Designing a minibinder against a YdhG-like domain

The target is a YdhG-like domain-containing protein from the Terrabacteria group, possibly one domain of a longer chain: MELTGRDVDEFLATLDGPFVDSMRALDAIISEVFAGVTRELWEGVFWGGTEQQIIGYGHTVIARPGKPTVEWFVVGLARQKNHLSVYVNAADENGSLVQQYKGRLGKVKVSSAAITFASIDALELDAFRALLQDAARLTPDAT

The starting binder is a 73-residue helical miniprotein: QRITRIEFMRNHYVILRDISEYAKKIGDEEAIKLLDLYHRAEQGEVDDLDEDKFFADADENFFELANEYADSL

The two are predicted to dock like this:
């Protein structure tokens, strides 16, 4: 995954195919909570070997034992072939943040660090905003 | 341990990528298979899975692998 310098607003404006309305609506919600924080497009092969285009909100640097640092996002928004994914790179002493919201987010699948759903209509939006607000609070050093 | 549980969950996808790269390098076929299954499960491509138990068990294995691999570097 790397930053290609492609403009996020241009990406969303030219996006075609499935989930366009949900992508634009979700971007508006996440951008509102992450106002004034870096918003940039990540492209390339993700950890599982598939090609993805992820709108990243927040910019962090991750130190790793014996390896170069990695630049990364705090929240990621991506459309997949048959669904939408929101990645949340936030955790506290009680575990990953998305796992702590399990059962409150609506008709979503919750993995260790992501939520997956069919459209924005699947979300309990008040809980989703609360999740995002907690992610922003737990990552105050994100730029 | 070099990686805390909070760090593991906060940096989850970066750590999974690092585990995947090193597992391929040393030929840890069990780790490679678990990572592939995890990815497919997260994408909704695996039927009849107790997902809550699977993700919890897999994360414990990946956390242990991450620290074992860090000790080997």
């Amino acid at each position: 995954m790397e930053l290609t310098g492609r403009d996020v607003d241009e990406f969303l404006a030219t996006l075609d195919g499935p989930f366009v309305d949900s992508m634009r609506a979700l971007d508006a919600i996440i951008s509102e909570v992450f106002a004034g924080v870096t918003r940039e497009l990540w492209e390339g092969v993700f950890w599982g070997g598939t090609e993805q285009q992820i709108i990243g909100y927040g910019h962090t640097v991750i130190a790793r034992p014996g390896k170069p640092t990695v630049e990364w996002f705090v929240v990621g928004l991506a459309r997949q072939k048959n669904h939408l994914s929101v990645y949340v790179n936030a955790a506290d002493e009680n575990g990953s943040l998305v796992q702590q919201y399990k059962g409150r987010l609506g008709k979503v699948k919750v993995s260790s660090a992501a939520i997956t759903f069919a459209s924005i209509d699947a979300l309990e939006l008040d809980a989703f905003r609360a999740l995002l607000q907690d992610a922003a609070r737990l990552t105050p050093d994100a730029t | 341990q070099r990686i805390t549980r909070i760090e593991f969950m906060r940096n989850h996808y970066v750590i999974l990528r690092d585990i995947s790269e090193y597992a391929k390098k040393i030929g840890d076929e069990e780790a490679i298979k678990l990572l592939d299954l995890y990815h497919r499960a997260e994408q909704g491509e695996v039927d009849d899975l107790d997902e809550d138990k699977f993700f919890a068990d897999a994360d414990e294995n990946f956390f242990e692998l991450a620290n074992e691999y860090a000790d080997s570097l």

The target site combines strand residues, including Phe46, Ile62, Val70, Trp72 and Tyr87, with loops bearing Trp47, Arg64, Lys67 and the stretch from Lys109 to Ala113. The binder's first helix lies against the aromatic residues and reaches Arg64. Its second helix meets Trp47, Ser111 and Ser112, and its third meets Lys102, Lys109 and the same serines.

All structures and effects on binding described here come from computer prediction, not from experiment. Each step makes substitutions in the binder and is compared with the parent sequence, the best design up to that point.

Step 1. Ile6→Ala shortens a first-helix side chain that rests against target Asp92 and Glu93. The modelled interaction gets stronger, and this becomes the parent sequence. Ala6 only grazes target Ala91 and Asp92, but elsewhere binder Val14 reaches Arg64, Glu21 forms a salt bridge with Lys67, and Ala70 meets Pro65. The gain may reflect a small shift in how the binder sits.

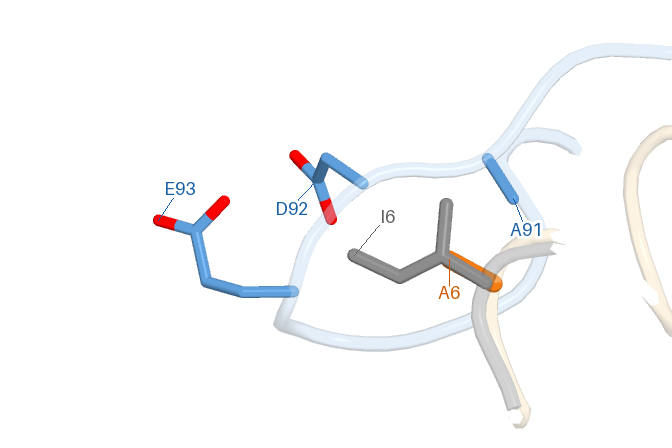
Ile6→Ala beside target Ala91, Asp92 and Glu93, with the old side chain gray, the new one orange and target residues blue. The close-ups each come from a single predicted structure, whose polar contacts are dashed; some don't hold up in repeat predictions, and the text doesn't count them.

Step 2. His12→Leu and Ile15→Tyr both alter the first helix, where His12 touches target Ser112 and Ala113 and Ile15 has no consistent partner. The pair is predicted to improve binding, and both join Ala6 in the parent sequence. Leu12 retains only Ser112, while Tyr15 lies against target Arg64. An aromatic ring suits arginine's flat, charged end, which offers a plausible reason, although this step cannot separate the two substitutions.

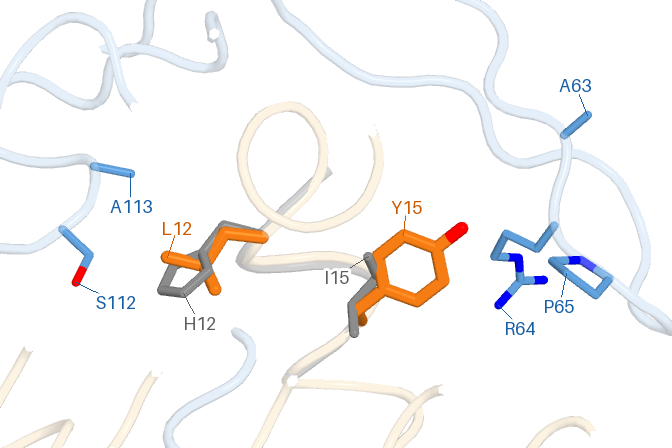
His12→Leu and Ile15→Tyr with target Arg64, Pro65, Ser112 and Ala113.

Step 3. Ala6→Ile and Leu12→His restore two starting residues, replacing an alanine that skims target Ala91 and Asp92 and a leucine against Ser112. The ranking is essentially unchanged, so the parent sequence stays. Both restored residues recover their original contacts. This variant differs from the start only by Tyr15, which suggests that the tyrosine supplies most of the predicted gain and that Ala6 and Leu12 are dispensable in its presence.

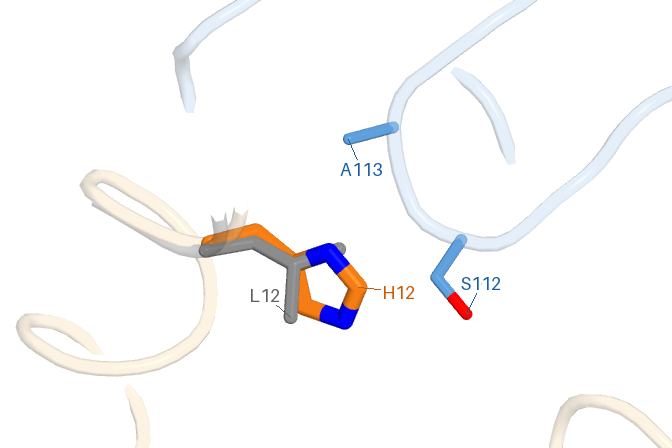
Leu12→His beside target Ser112 and Ala113.

Step 4. Leu12→Val and Ser20→Ala trim first-helix residues that respectively press on target Ser112 and brush Trp47. The design ranks lower and is dropped. Val12 touches Ala113 instead, Ala20 remains marginal, and binder Glu42 loses target Ala114. Valine branches close to the backbone and suits a helix less well than leucine, but either substitution could be responsible.

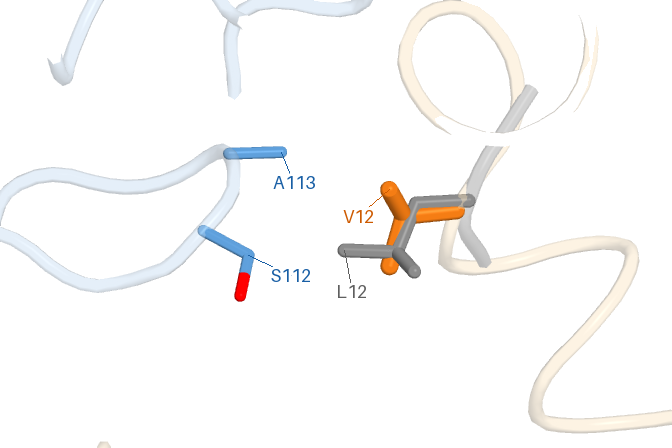
Leu12→Val next to target Ser112 and Ala113.

Step 5. Gly44→Asp adds a charge to a binder loop that barely reaches target Lys109. Predicted binding holds level, and the glycine stays. Asp44 does form a salt bridge with Lys109. An exposed ion pair often yields little, because both partners must give up favorable contact with water.

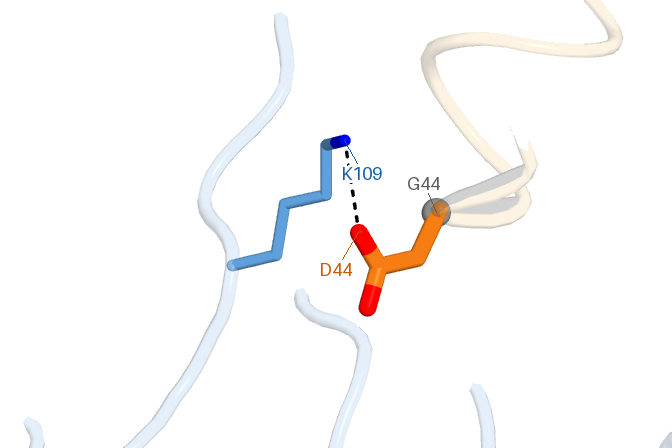
Gly44→Asp and target Lys109.

Step 6. Asn11→Leu and Tyr15→His replace the first-helix residues lying against target Ile62 and Arg64, respectively. The modelled interaction gets much weaker, and neither is kept. The binder can no longer be placed with confidence, so no new contacts can be described. Losing Tyr15 is a natural suspect after step 3, yet Leu11 may also contribute.

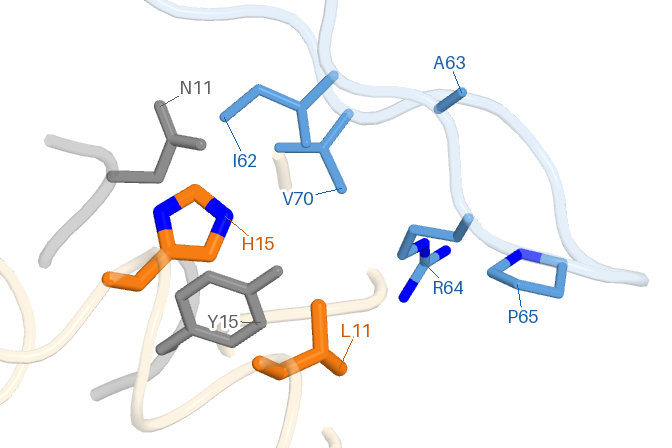
Asn11→Leu and Tyr15→His with target Ile62, Arg64, Pro65 and Val70.

Step 7. Tyr13→Ile and Leu16→Met change the middle of the first helix. Tyr13 nestles among target Phe46, Trp47, Tyr87 and Ala113, and Leu16 leans on Trp47. This pair ranks far lower and is discarded. Ile13 gains Trp72 but loses Trp47, Met16 still touches Trp47, and binder Val14 parts from Arg64. Isoleucine probably fills this aromatic cluster less well than a broad ring, though the methionine's share is unknown.

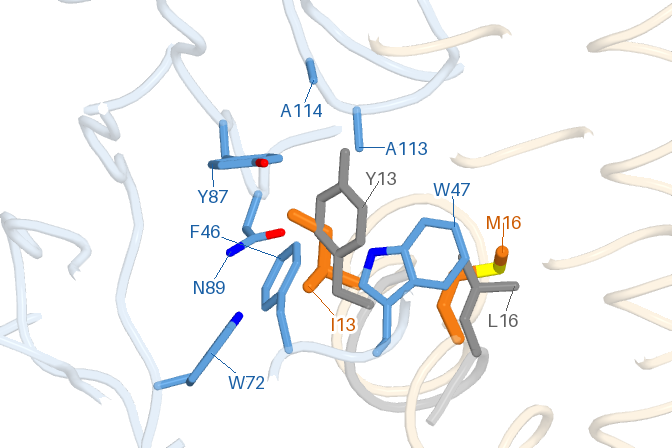
Tyr13→Ile and Leu16→Met among target Phe46, Trp47, Trp72, Tyr87 and Ala113.

Step 8. Met9→Tyr puts a ring where the first helix only skims target Ala91, Ser96 and Ser112. The prediction hardly moves, and Met9 is retained. Tyr9 settles against Gly95 and Ser96, while binder Tyr15 loses Arg64. One contact may offset the other; the result also cautions against treating the Tyr15–Arg64 contact as the whole explanation for that tyrosine's value.

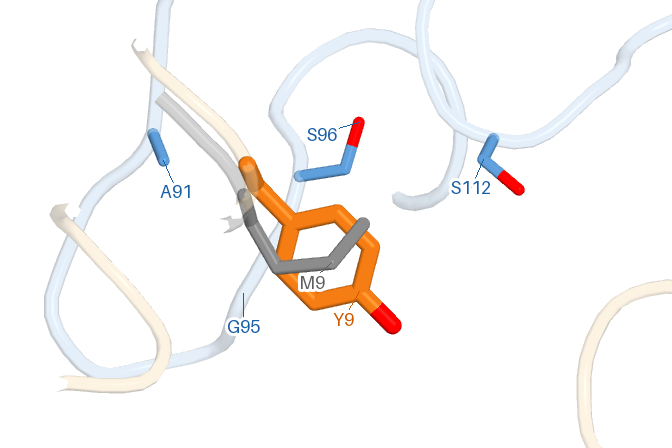
Met9→Tyr near target Ala91, Gly95, Ser96 and Ser112.

Step 9. Arg10→Ile and Ser20→Trp replace two lightly engaged first-helix residues, one near target Asn89 to Ala91 and the other near Trp47. Together they are predicted to impair binding and are set aside. Ile10 rests on Ala91, and Trp20 on Gly48 and Gly49. The bulky tryptophan may crowd this glycine loop, but the contacts alone do not explain the loss.

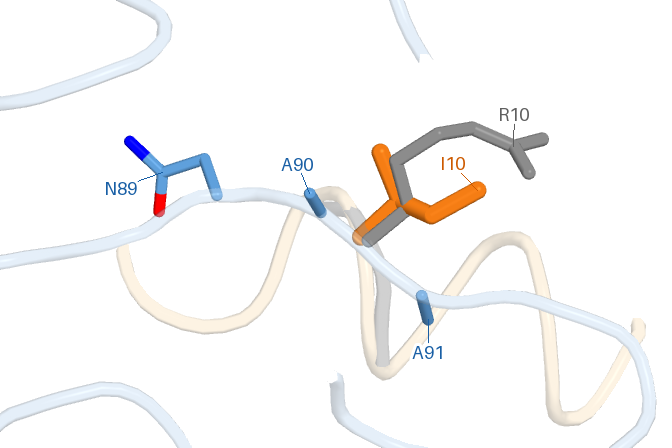
Arg10→Ile beside target Asn89, Ala90 and Ala91.

Step 10. Ala6→Asn and Leu16→Ile alter the light touch on target Ala91 and Asp92 and the packing against Trp47. The result ranks lower than the parent sequence, which stands. Asn6 makes a hydrogen bond to the Asp92 backbone, and Ile16 still meets Trp47. Both newcomers favor helices less than the residues they replace, a possible cost that the extra bond does not repay.

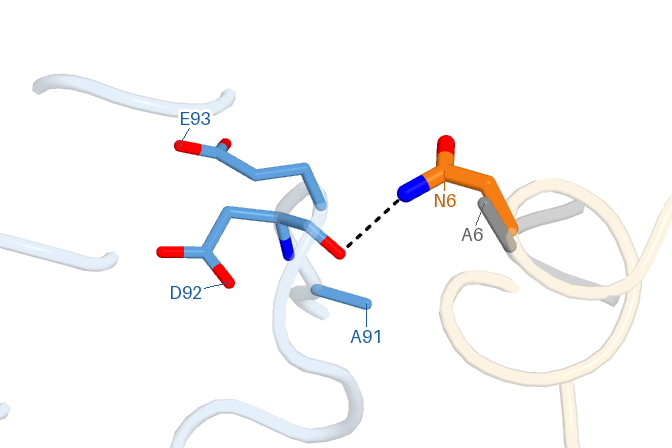
Ala6→Asn with target Ala91, Asp92 and Glu93.

Step 11. Glu51→Tyr replaces a third-helix residue that forms a salt bridge with target Lys109. The modelled interaction is about as strong as before, and the substitution is not adopted. Tyr51 makes only glancing contact with the lysine, while binder Glu42 gains a backbone hydrogen bond with target Thr116. As in step 5, charge pairing at Lys109 seems to matter little.

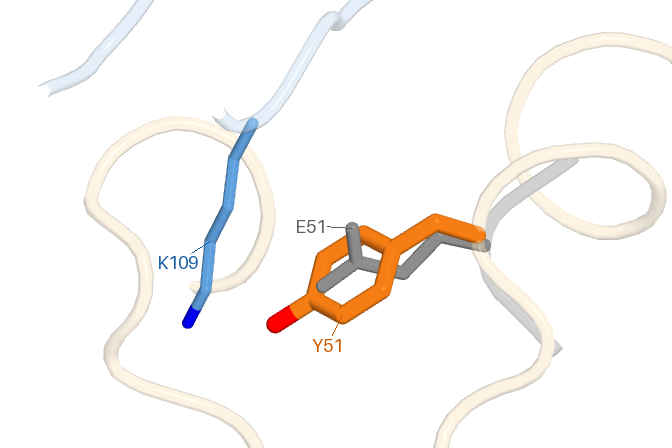
Glu51→Tyr and target Lys109.

Step 12. Asp18→Asn neutralizes a first-helix residue that touches target Arg64 and Lys67 and forms a salt bridge with the arginine. Predicted binding weakens, so Asp18 stays. Asn18 scarcely reaches Arg64, and binder Ile3 and Val14 lose Pro65 and Arg64, respectively. Since this lone substitution nearly preserves shape, the negative charge probably holds the basic loop against the binder.

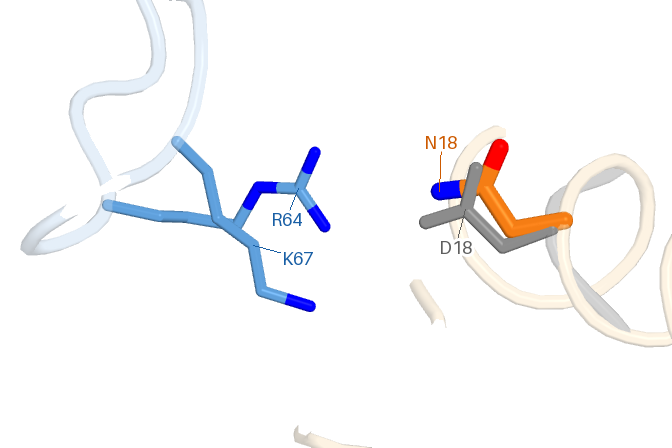
Asp18→Asn facing target Arg64 and Lys67.

Step 13. Ala6→Glu and Arg10→Ile change first-helix residues that lightly touch the target loop from Asn89 to Asp92. The design ranks alongside the parent sequence without replacing it. Glu6 lies against Asp92 despite their like charges, and Ile10 against Ala90 and Ala91. This edge appears tolerant, which makes Trp20 the likelier cause of the loss in step 9.

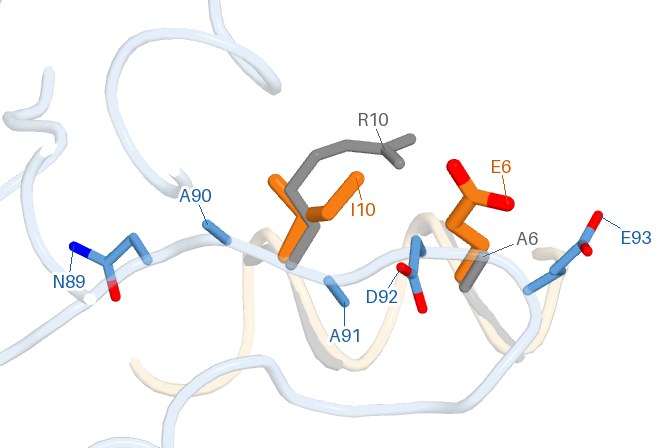
Ala6→Glu and Arg10→Ile along target residues Asn89 to Glu93.

Step 14. Arg10→Tyr accompanies Glu42→Phe. Arg10 grazes target Asn89 to Ala91, while Glu42, in the second helix, makes a hydrogen bond to Ser111 and touches Ala114. The pair is predicted to impair binding severely and is rejected. Tyr10 reaches Ala90, Ala91 and Thr139, and Phe42 spreads across Trp47, Ser85, Tyr87, Ser111, Ala114 and Thr116. However, the bond to Ser111 disappears, as does that from binder Gln43 to target His83. Extra packing may not compensate for lost polar partners, although Tyr10 cannot be cleared.

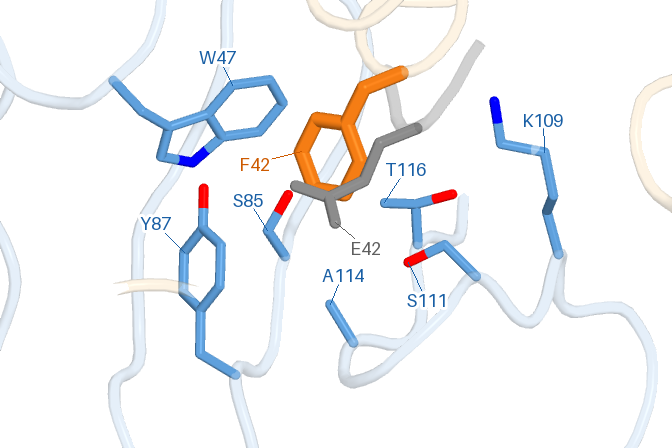
Glu42→Phe among target Trp47, Ser85, Tyr87, Ser111, Ala114 and Thr116.

Step 15. Asn11→Tyr and Leu16→Phe place rings where the first helix meets target Ile62 and Trp47. The modelled interaction gets weaker, and the parent sequence is kept. Each ring retains its predecessor's partner, and binder Arg10 gains a salt bridge with target Asp141. These contacts leave the decline unexplained.

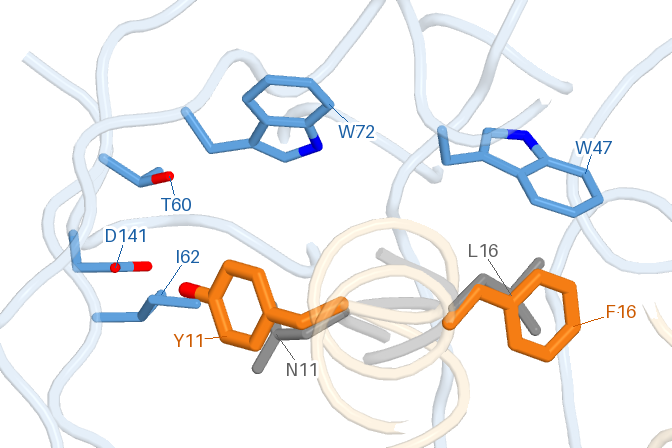
Asn11→Tyr and Leu16→Phe with target Trp47, Ile62, Trp72 and Asp141.

Step 16. Glu21→Ile removes a first-helix charge that only brushes target Lys67. No appreciable change in binding is predicted, and Glu21 remains. Ile21 finds no lasting partner, suggesting that this position lies outside the working interface.

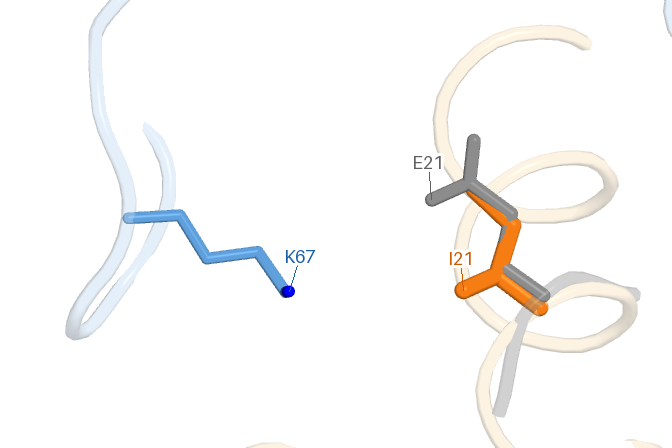
Glu21→Ile near target Lys67.

Step 17. Ile3→Asn and Asp59→Asn replace a loop residue resting on target Pro65 and a third-helix residue hydrogen-bonded to Ser112. The variant ranks much lower and is not carried forward. Asn3 hardly touches Pro65, Asn59 keeps the hydrogen bond, and binder Tyr15 loses Arg64. Looser packing on the proline loop could be the cause, as could a weaker bond from the uncharged Asn59.

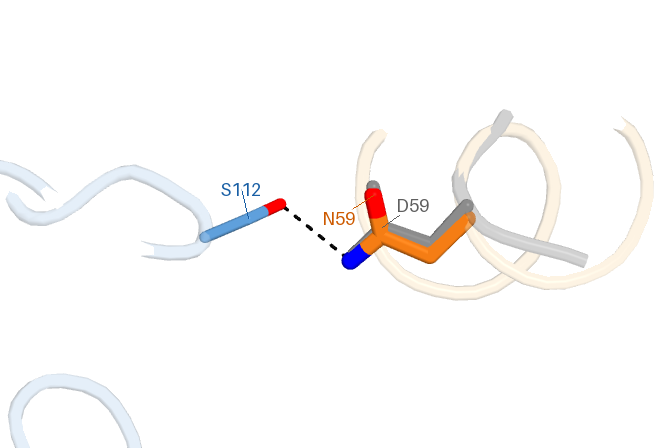
Asp59→Asn beside target Ser112.

The best design overall comes from step 2 and carries Ile6→Ala, His12→Leu and Ile15→Tyr. It ranks far higher than the start, and its interface is predicted with confidence.

Its sequence is: QRITRAEFMRNLYVYLRDISEYAKKIGDEEAIKLLDLYHRAEQGEVDDLDEDKFFADADENFFELANEYADSL

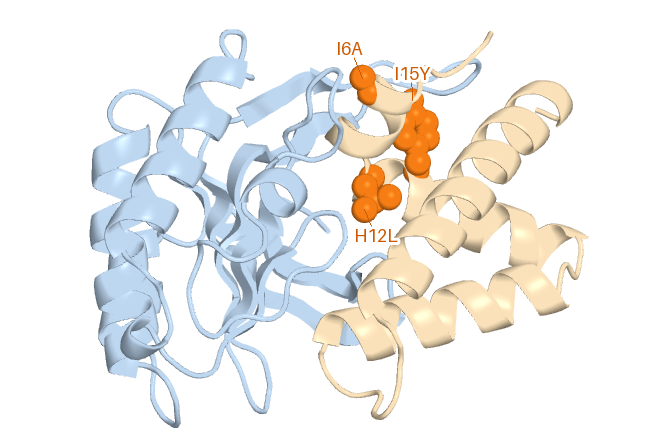
The final complex, with the target pale blue, the binder pale orange and side chains that differ from the start as orange spheres.

For this target, the predictions most clearly favor tyrosine at binder position 15 and a negative charge at 18, both facing target Arg64. Paired substitutions give less certain support for keeping binder Tyr13 in the aromatic cluster, Leu16 against Trp47, Asn11 beside Ile62 and Ile3 on Pro65, along with the acidic Glu42 and Asp59 as partners for Ser111 and Ser112. Binder positions 9, 21, 44 and 51 tolerate the changes tried, as do 6, 10 and 12 in some combinations, and salt bridges to target Lys109 appear to add little. The predictions argue against neutralizing Asp18, and more tentatively against shrinking the tyrosines, adding bulk at position 20, or trading the hydrogen bonds at position 42 and its neighbor for a large hydrophobic ring.